Fitting a nanobody to an Actinomadura oxidoreductase

This site on an NAD(P)H-dependent oxidoreductase from Actinomadura poses a problem of mixed chemistry. Tryptophans and leucines lie among acidic and basic residues, on a surface built from helices and strands. A binder has to cover the greasy patches without stranding charges or backbone groups that would otherwise bond to water.

Target sequence: MEDRWSALAQSAARREGPKVRIAIIITGAADHADRAVAEWLAGRVHARGDAEVDLLDLGAACLPDRPAAHLPTPPAVRDLTPWLGAANGFLLVLPGTPPDQVRRAVSWCGDCWRAKPVGLIWYGVVPDAEGEVCALEVRSLLDSVGAVTIGEAVRFADSDRSGQADLMLAELVSRAREVPDTPCTAETPLE

Starting nanobody: QVQLQESGGGLVQAGGSLRLSCAAAGRTEYIVQMGWFRQAPGKEREFVGTMYWITGSTYYADSVKGRFIISRDNAKNTVYLQMNSLKPEDTAVYYCAADTIFNGKYDDPDYWGQGTQVTVSS

This is the structural model for those sequences.
């Protein structure tokens, strides 16, 4: 087991019992708005003391579209897969539009999401109707690979975002504890 | 890649103060947080405190809360650890550390400095 800062920092919180690993996923906003939300979420997970956090920037991953032809797994996919596989659950930090990077990560790494809980955090200012369309698209995509989209999404613009996040995190961590530690692979699906 | 360089360690009397510095170089745009760990002889490395990079939020181990303050200089990519009311039990090698966001390559996201000795005499 690697000597990870996040594991060392979380063990200093002195919580008992097995810990789960949550990946907070951003898509690489140029103004770092998504990173600020991710840091805020990481702080709330830290305050709980019962889960470890990794941050993943899918924008930086530079995943290609998956071709119709069966080709060797790209290096970008192979580099991302261990991080997705290690997570017991996910927090997706979403803008107001369907992110290509999320679709690509699901397309290439579908096994890494299977049976895992996923919480959605919505940032940015978008009309409610467009936000609802984006949320439905993401839920449909995650459902297609067997992920379990949990509860109500957190709207970062809401004044009650902390209460929303605490409820979501409680469900996320609870469900993540039920996920077996089974590594996923980026290699070609068996069937 | 990120390179970390600590400075500011030394000998200080109990009750005194000391400020450590850690300068980051290289691919610093991927830093999520920078912080401090310490290791006394014969003991495991322990968390001291951290600062998240974009928001500036700080978190501290209980043993140092109220005595240690983490701050930074954005222009220099430098994080500081102001250590006040030092006790002999604070004697350790202090390590600067940075945690990075996954940025497209499968590497260990954690970067460590070489450490700087802090000795608190009674």
């Amino acid at each position: 087991m690697e000597d990870r800062w996040s594991a060392l920092a979380q063990s200093a919180a002195r919580r008992e019992g097995p810990k789960v690993r949550i990946a907070i996923i951003i898509t690489g906003a140029a103004d770092h708005a998504d990173r600020a939300v991710a840091e805020w979420l990481a702080g709330r997970v830290h305050a709980r003391g019962d889960a470890e956090v990794d941050l993943l920037d899918l924008g930086a991953a530079c995943l290609p579209d998956r071709p119709a032809a069966h080709l060797p797994t790209p290096p970008a996919v192979r580099d991302l897969t261990p991080w997705l596989g290690a997570a017991n659950g996910f927090l997706l930090v979403l803008p107001g539009t369907p992110p290509d990077q999320v679709r690509r990560a699901v397309s290439w790494c579908g096994d890494c999401w299977r049976a895992k809980p996923v919480g959605l955090i919505w940032y940015g200012v978008v009309p409610d109707a467009e936000g609802e369309v984006c949320a439905l698209e993401v839920r449909s995509l995650l459902d297609s690979v067997g992920a379990v989209t949990i509860g109500e999404a957190v709207r970062f613009a809401d004044s009650d975002r902390s209460g929303q996040a605490d409820l979501m995190l409680a469900e996320l961590v609870s469900r993540a504890r039920e996920v077996p530690d089974t590594p996923c692979t980026a290699e070609t699906p068996l069937e | 890649q990120v390179q970390l360089q600590e400075s500011g360690g030394g000998l200080v009397q109990a009750g005194g103060s000391l400020r450590l510095s850690c300068a980051a170089a290289g691919r610093t745009e991927y830093i999520v947080q920078m912080g401090w760990f310490r290791q006394a002889p014969g003991k495991e490395r322990e968390f001291v405190g951290t600062m998240y990079w974009i928001t500036g939020s700080t978190y501290y181990a209980d043993s140092v809360k109220g005595r240690f303050i983490i701050s930074r200089d954005n222009a220099k990519n430098t994080v500081y650890l102001q250590m006040n009311s030092l006790k002999p039990e604070d004697t350790a090698v202090y390590y600067c550390a940075a945690d990075t966001i996954f940025n497209g390559k499968y590497d260990d996201p954690d970067y460590w400095g070489q450490g700087t000795q802090v000795t608190v005499s009674s």

All the structures and binding outcomes here are computed, and none comes from a measurement. Residues are numbered sequentially along each chain, not by an antibody scheme. Each mutant is made from the current lead, the best design so far, and compared with it on predicted binding. The starting nanobody is the first lead.

Q: What does Tyr52→Phe do in the binder's CDR2?

A: The mutant scores far below the current lead. Tyr52 rests against Glu39 and Ala42 on a target helix, and with Phe the model finds no reliable binding position. Only a hydroxyl is removed, and it has no evident hydrogen bond to the target, so the contacts leave the drop unexplained.

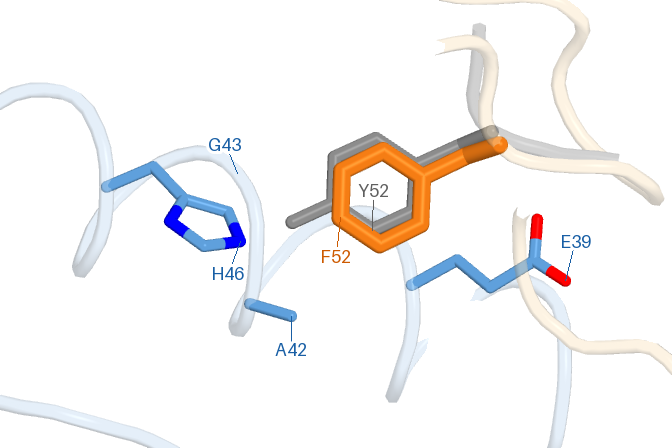
Tyr52→Phe beside target Glu39, Ala42, Gly43 and His46, with the old side chain gray, the new one orange and target residues blue. Here and below, any dashes link polar atoms that lie close in one sampled model; the text follows the consensus of the predictions, so the two can differ.

Q: How does Asp107→Phe/Asp110→Glu fare in CDR3?

A: It scores far below the lead, and its placement is uncertain. Asp107 only grazes target Trp83, whereas Asp110 forms a salt bridge with target Arg4 and a hydrogen bond to the backbone of target Trp5. Glutamate keeps the charge but reaches farther, which may spoil that geometry. The new phenylalanine could also be responsible.

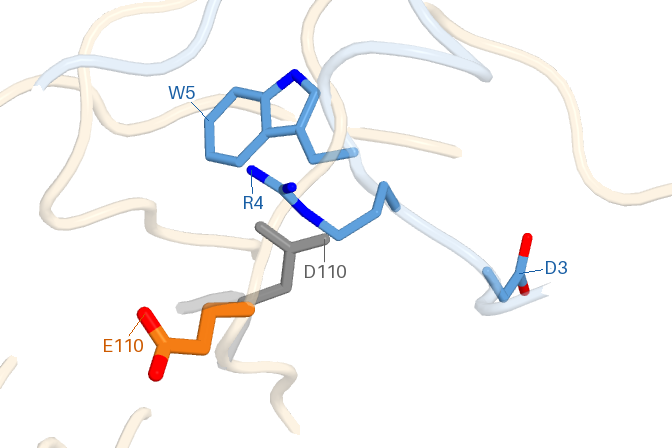
Asp110→Glu, overlaid on the earlier pose, with target Asp3, Arg4 and Trp5.

Q: What about Tyr30→Trp/Lys105→Met?

A: This pair lands far below the lead, with no dependable model of the complex. Tyr30 in CDR1 has no lasting contact with the target, and Lys105 in CDR3 just brushes target Asp79. Removing a positive charge near that acid might cost something, but such sparse contacts identify no cause.

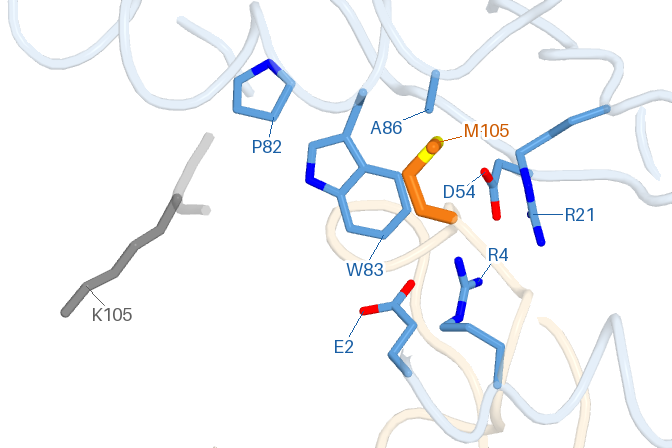
Lys105→Met, overlaid on the earlier pose, with target residues including Asp54, Pro82 and Trp83.

Q: What happens with Ile101→Trp/Gly104→Glu in CDR3?

A: The mutant scores far below the lead and cannot be placed with confidence. Ile101 nestles against the target's strand residues Ile26, Leu55, Leu56 and Asp57, where an indole may be too bulky. Gly104 lies lightly against target Ala60, Ala61 and Asp79, so glutamate could bring two negative charges together. Either swap might be at fault.

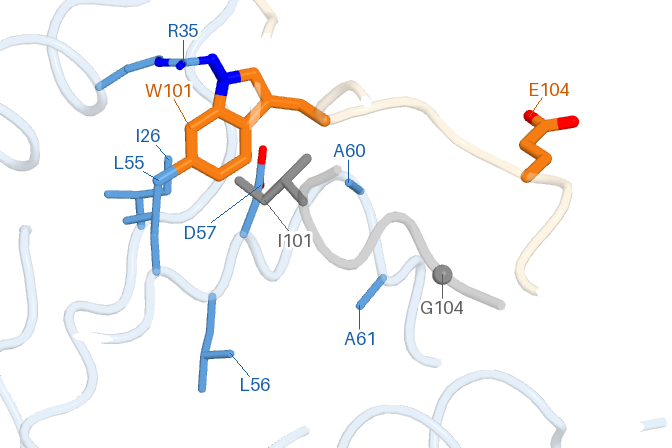
Ile101→Trp/Gly104→Glu with target residues including Ile26, Leu55, Leu56, Asp57, Ala60 and Ala61.

Q: Where does Tyr59→Phe/Ala98→Val come out?

A: Far below the lead, with no trustworthy binding position. Tyr59 in CDR2 lies over target Gly43 and His46, while Ala98 at the base of CDR3 hardly reaches target Trp5. The lost hydroxyl or the added branching could matter, and the pair does not separate them.

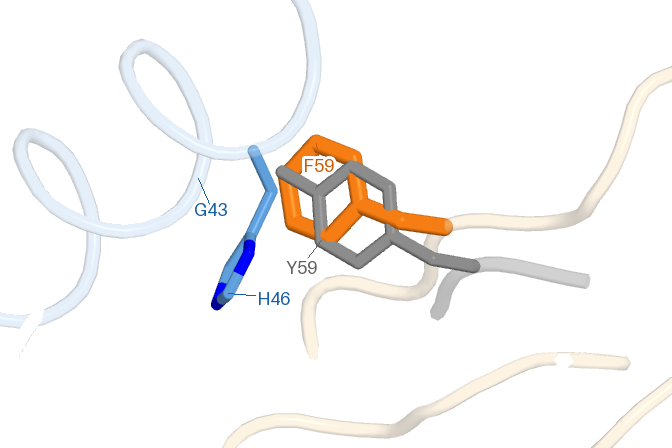
Tyr59→Phe with target Gly43 and His46.

Q: What comes of Asp99→Lys/Phe102→Tyr in CDR3?

A: It scores above the lead and replaces it. Like the aspartate, Lys99 leans on target Trp5, but it adds a hydrogen bond to the backbone of target Val53 and a salt bridge with target Asp54, despite sitting near the positive target Arg4. Tyr102 keeps the phenylalanine's backbone bonds to target Leu55 and Asp57 and its ring contacts with target Leu56, Ala61, Asp79, Leu80 and Trp83. It also gains a hydrogen bond to the Leu80 backbone.

Elsewhere, binder Tyr52 picks up target Gly43, while binder Thr55 loses a hydrogen bond to target Glu39 and binder Asp110 loses its salt bridge. The new polar bonds plausibly outweigh these losses, though neither swap can take the credit alone.

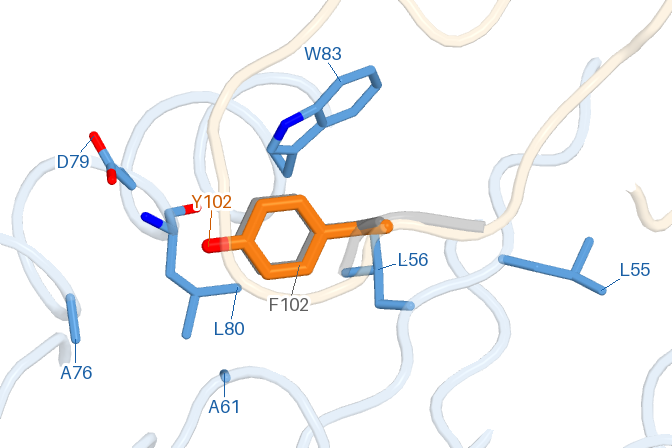
Phe102→Tyr with target residues including Leu55, Leu56, Ala61, Asp79, Leu80 and Trp83.

Q: How does Thr50→Tyr/Asn103→Val compare?

A: This mutant scores below the lead. In CDR2, Thr50 now only skims target Trp5, whereas Tyr50 presses on target Trp5, Ala9 and His46 and hydrogen-bonds to the histidine. In CDR3, Val103 settles on target Ala60, which the asparagine scarcely met. Binder Thr55 and Tyr102 gain hydrogen bonds too. However, binder Phe47 loses its contact with His46, and Lys99 its bond to target Val53. The new contacts may come at the expense of more useful ones.

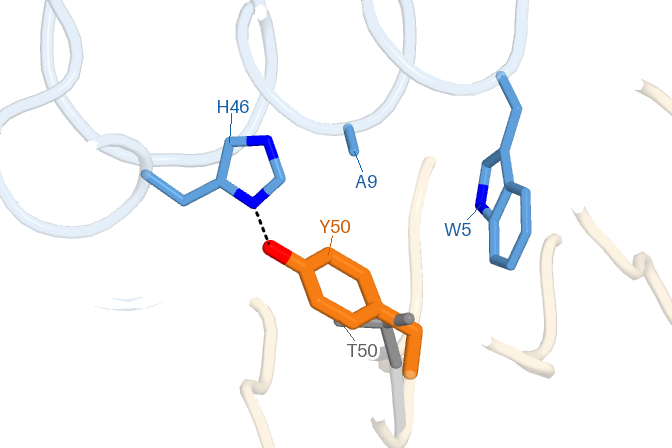
Thr50→Tyr with target Trp5, Ala9 and His46.

Q: What is the effect of Met34→Tyr/Tyr102→Arg?

A: The result is far below the lead, and the model settles on no convincing complex. Met34 in CDR1 is only marginally in touch with target Trp5. Arg102 might seem a match for target Asp79, but it gives up a ring lodged among target Leu56, Leu80 and Trp83. That is a likely cost, although the bulkier residue 34 may contribute.

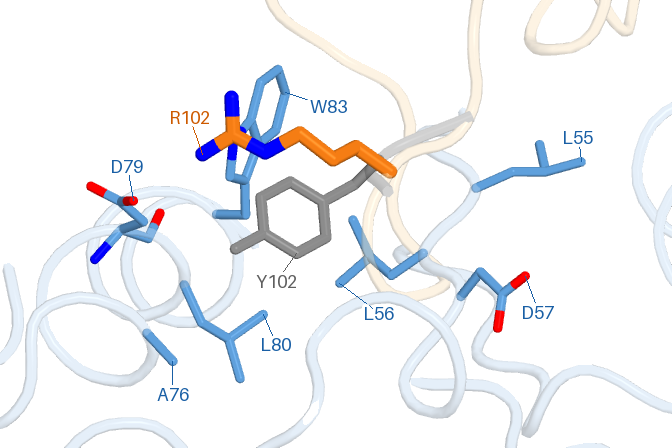
Tyr102→Arg, overlaid on the earlier pose, with target residues including Leu56, Asp79, Leu80 and Trp83.

Q: And Lys105→Arg by itself?

A: It scores far below the lead, with the binder's position left in doubt. Lys105 makes only glancing contact with target Asp79, and arginine retains the charge with a broader, flatter end group. The contacts do not account for so large a change.

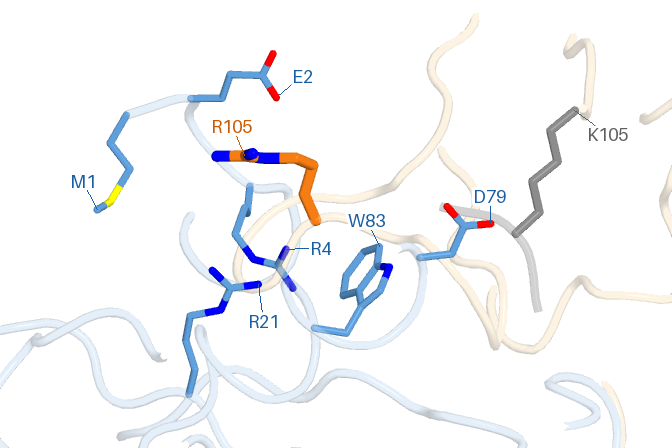
Lys105→Arg, overlaid on the earlier pose, with target residues including Arg4, Asp79 and Trp83.

Q: How does Tyr52→Phe/Tyr106→Pro turn out?

A: It scores above the lead, and both swaps are carried forward. Phe52 covers target Glu39, Ala42 and Gly43 just as the tyrosine did. In CDR3, Pro106 keeps contact with target Asp79 but gives up the tyrosine's contacts with target Pro82 and Trp83. Proline restricts the backbone and may help hold the loop in a useful shape. Since Tyr52→Phe alone scored far below the starting design, its effect appears to depend on the other residues present, or else is outweighed here.

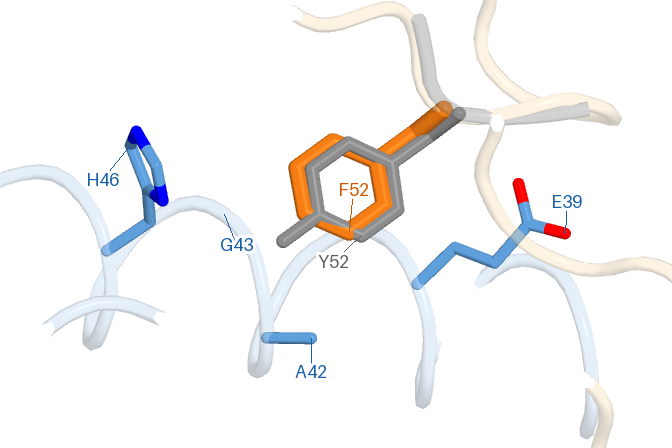
Tyr52→Phe with target Glu39, Ala42, Gly43 and His46.

Q: What does Tyr30→Pro/Ile54→Arg bring?

A: The mutant falls far below the lead and has no well-defined position on the target. Tyr30 barely meets target Arg35. Binder Ile54 in CDR2 fits against target Arg35, Ala36 and Glu39, with a backbone hydrogen bond to Glu39. An arginine there could be drawn to the glutamate but repelled by Arg35, and proline could distort CDR1.

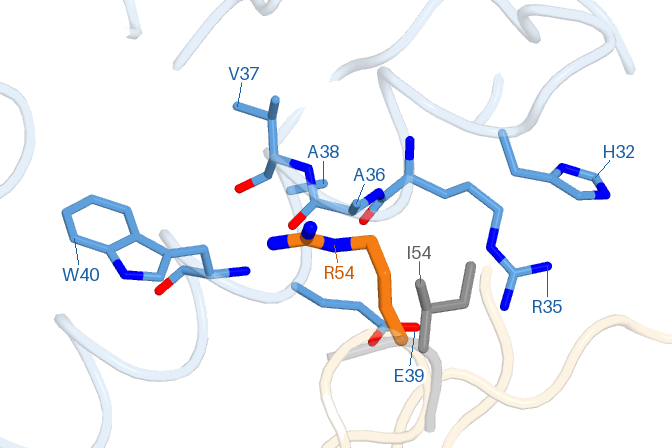
Ile54→Arg, overlaid on the earlier pose, with target residues including Arg35, Ala36 and Glu39.

Q: What follows from Ala98→Leu?

A: It scores far below the lead. The alanine grazes target Trp5, yet the larger leucine makes no persistent target contact. The binder shifts, and its Glu29, Phe47 and Phe52 lose contacts with target Arg35, His46 and Gly43, respectively. Extra bulk here probably disturbs the binder's own packing, which would also fit the earlier mutant carrying valine.

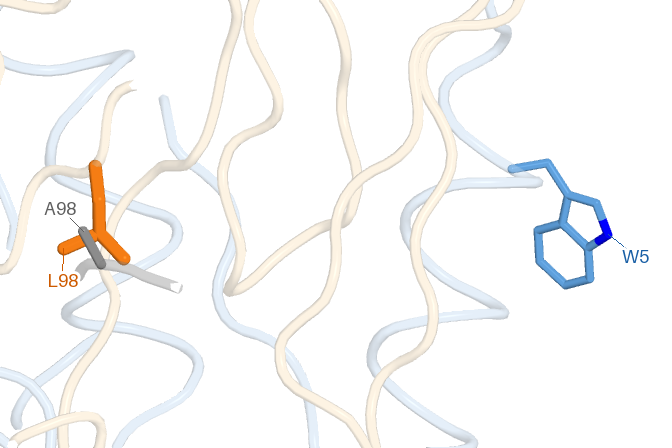
Ala98→Leu with target Trp5.

Q: How does Gln33→Leu do in CDR1?

A: This one also scores far below the lead. Both side chains lie against target Trp5, and binder Tyr102 gains contact with target Asp79. But binder Asp110 loses its contact with target Arg4 and its hydrogen bond to the Trp5 backbone. The glutamine's amide may help organize this polar corner in a way leucine cannot.

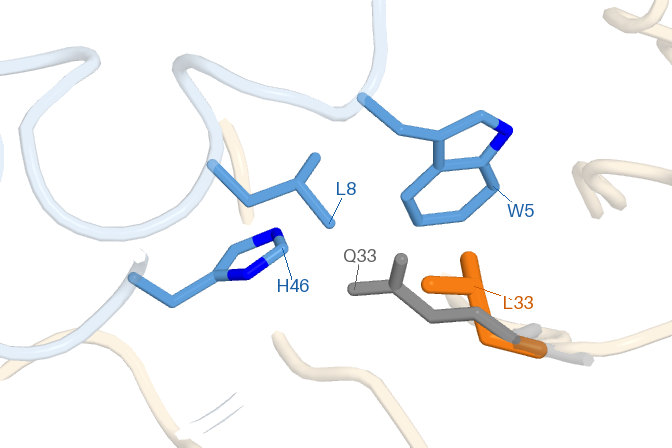
Gln33→Leu with target Trp5, Leu8 and His46.

Q: Where does Val32→Arg/Tyr102→Lys stand?

A: It stands far below the lead, without a credible binding arrangement. Val32 in CDR1 sits against target Glu39 and Leu55, where arginine may be too long. Lys102 gives up the aromatic ring and the hydroxyl able to reach the target's Leu80 backbone. Both mutants with a positive charge at 102 point the same way, though each includes another swap.

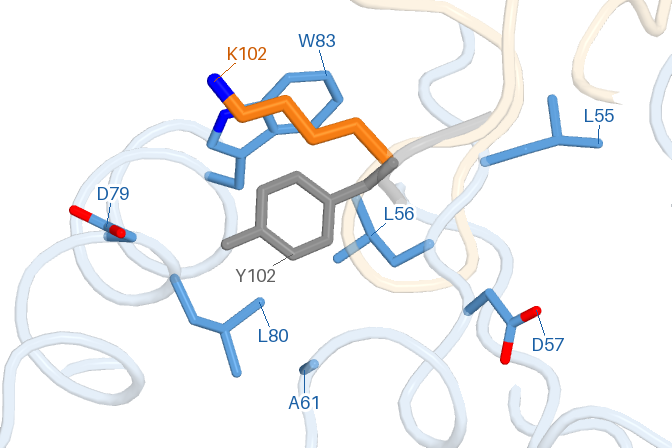
Tyr102→Lys, overlaid on the earlier pose, with target residues including Leu55, Leu56, Leu80 and Trp83.

Q: What about Glu29→Ile/Lys99→Leu?

A: The pair scores far below the lead, and the predicted complex is unreliable. Glu29 in CDR1 bonds through its backbone to target Arg35, and isoleucine removes a negative charge near that arginine. Leu99 would escape the lysine's proximity to target Arg4, but its side chain cannot hydrogen-bond to the backbone of target Val53. Either polar loss could explain the result.

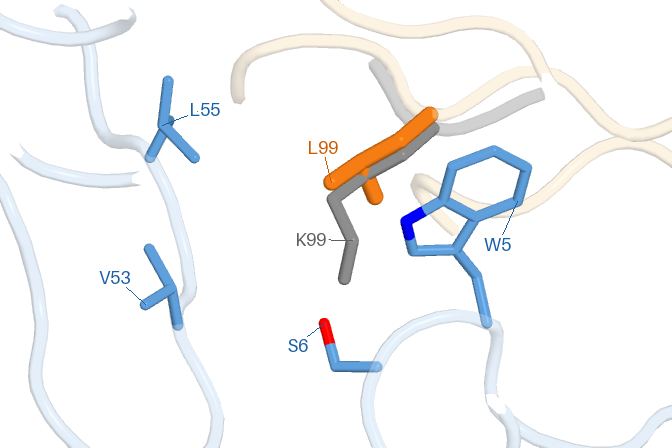
Lys99→Leu with target Trp5, Ser6, Val53 and Leu55.

Q: What does Pro109→Leu do in CDR3?

A: It scores above the lead and takes its place. Both residues rest on target Trp83. Binder Val32 gains contact with target Arg35, while binder Asp110 loses contact with target Arg4. Leucine may cover the indole better or let the loop relax, although the contacts do not distinguish these ideas.

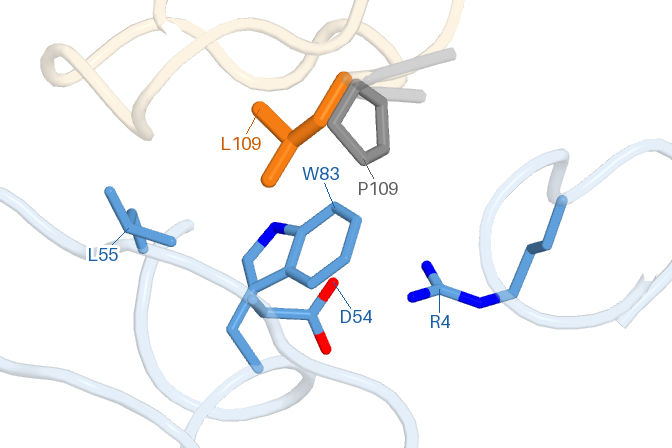
Pro109→Leu with target Arg4, Asp54, Leu55 and Trp83.

Q: How does Ile101→Gly fare?

A: The mutant scores below the lead. Isoleucine contacts target Ile26, Leu55, Leu56 and Asp57, whereas glycine only brushes Leu55, and binder Val32 loses its contact with target Arg35. The swap probably leaves a hydrophobic patch uncovered and loosens the loop. Together with the earlier tryptophan mutant, this suggests that a medium-sized aliphatic side chain suits the spot.

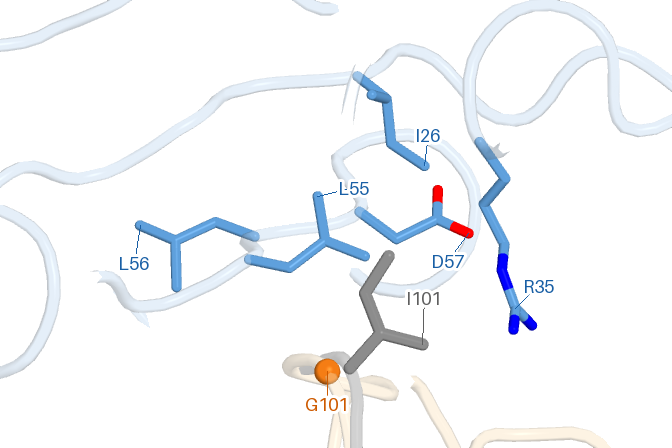
Ile101→Gly with target Ile26, Arg35, Leu55, Leu56 and Asp57.

The best design overall carries Tyr52→Phe/Asp99→Lys/Phe102→Tyr/Tyr106→Pro/Pro109→Leu. It scores far above the starting nanobody in predicted binding, and its interface is modelled with confidence.

Final nanobody: QVQLQESGGGLVQAGGSLRLSCAAAGRTEYIVQMGWFRQAPGKEREFVGTMFWITGSTYYADSVKGRFIISRDNAKNTVYLQMNSLKPEDTAVYYCAAKTIYNGKPDDLDYWGQGTQVTVSS

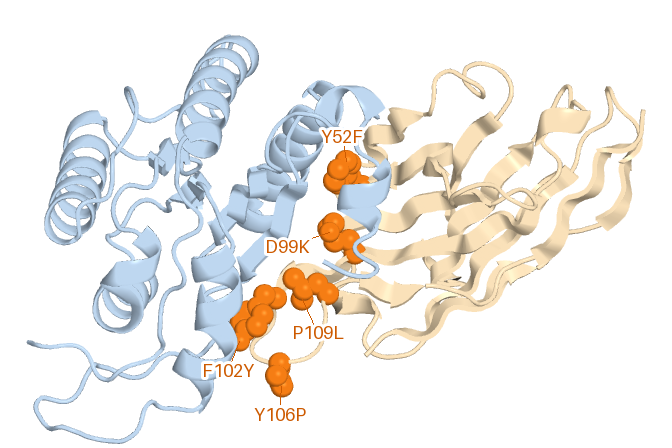
The whole final complex, with the target pale blue, the binder pale orange and side chains that differ from the start as orange spheres.

The predictions favor a binder whose CDR3 grips the target's strand at Leu55 to Asp57. That means a branched hydrophobic residue at binder 101 and an aromatic one at 102, whose backbone pairs with the strand and whose hydroxyl can reach target Leu80. Binder Leu109 covers target Trp83, and Pro106 is accommodated beside target Asp79.

Around target Trp5 and Leu8, the favored design combines framework aromatics, binder Phe37 and Trp112, with polar residues. These are Gln33, Asp110 bonding to Trp5, and Lys99 reaching the backbone of target Val53. Along the target helix from Arg35 to Ala47, it uses backbone hydrogen bonds from CDR1 and CDR2, compact hydrophobic residues at binder 32 and 54, and rings at 52 and 59.

The predictions argue against enlarging binder Ala98, replacing Gln33 with leucine or Lys105 with arginine, and stripping the side chain from 101. Less firmly, because the swaps came in pairs, they disfavor tryptophan at 101 and a positive charge at 102. A gain in contacts, or a swap that looks conservative, is no assurance of better predicted binding on this surface.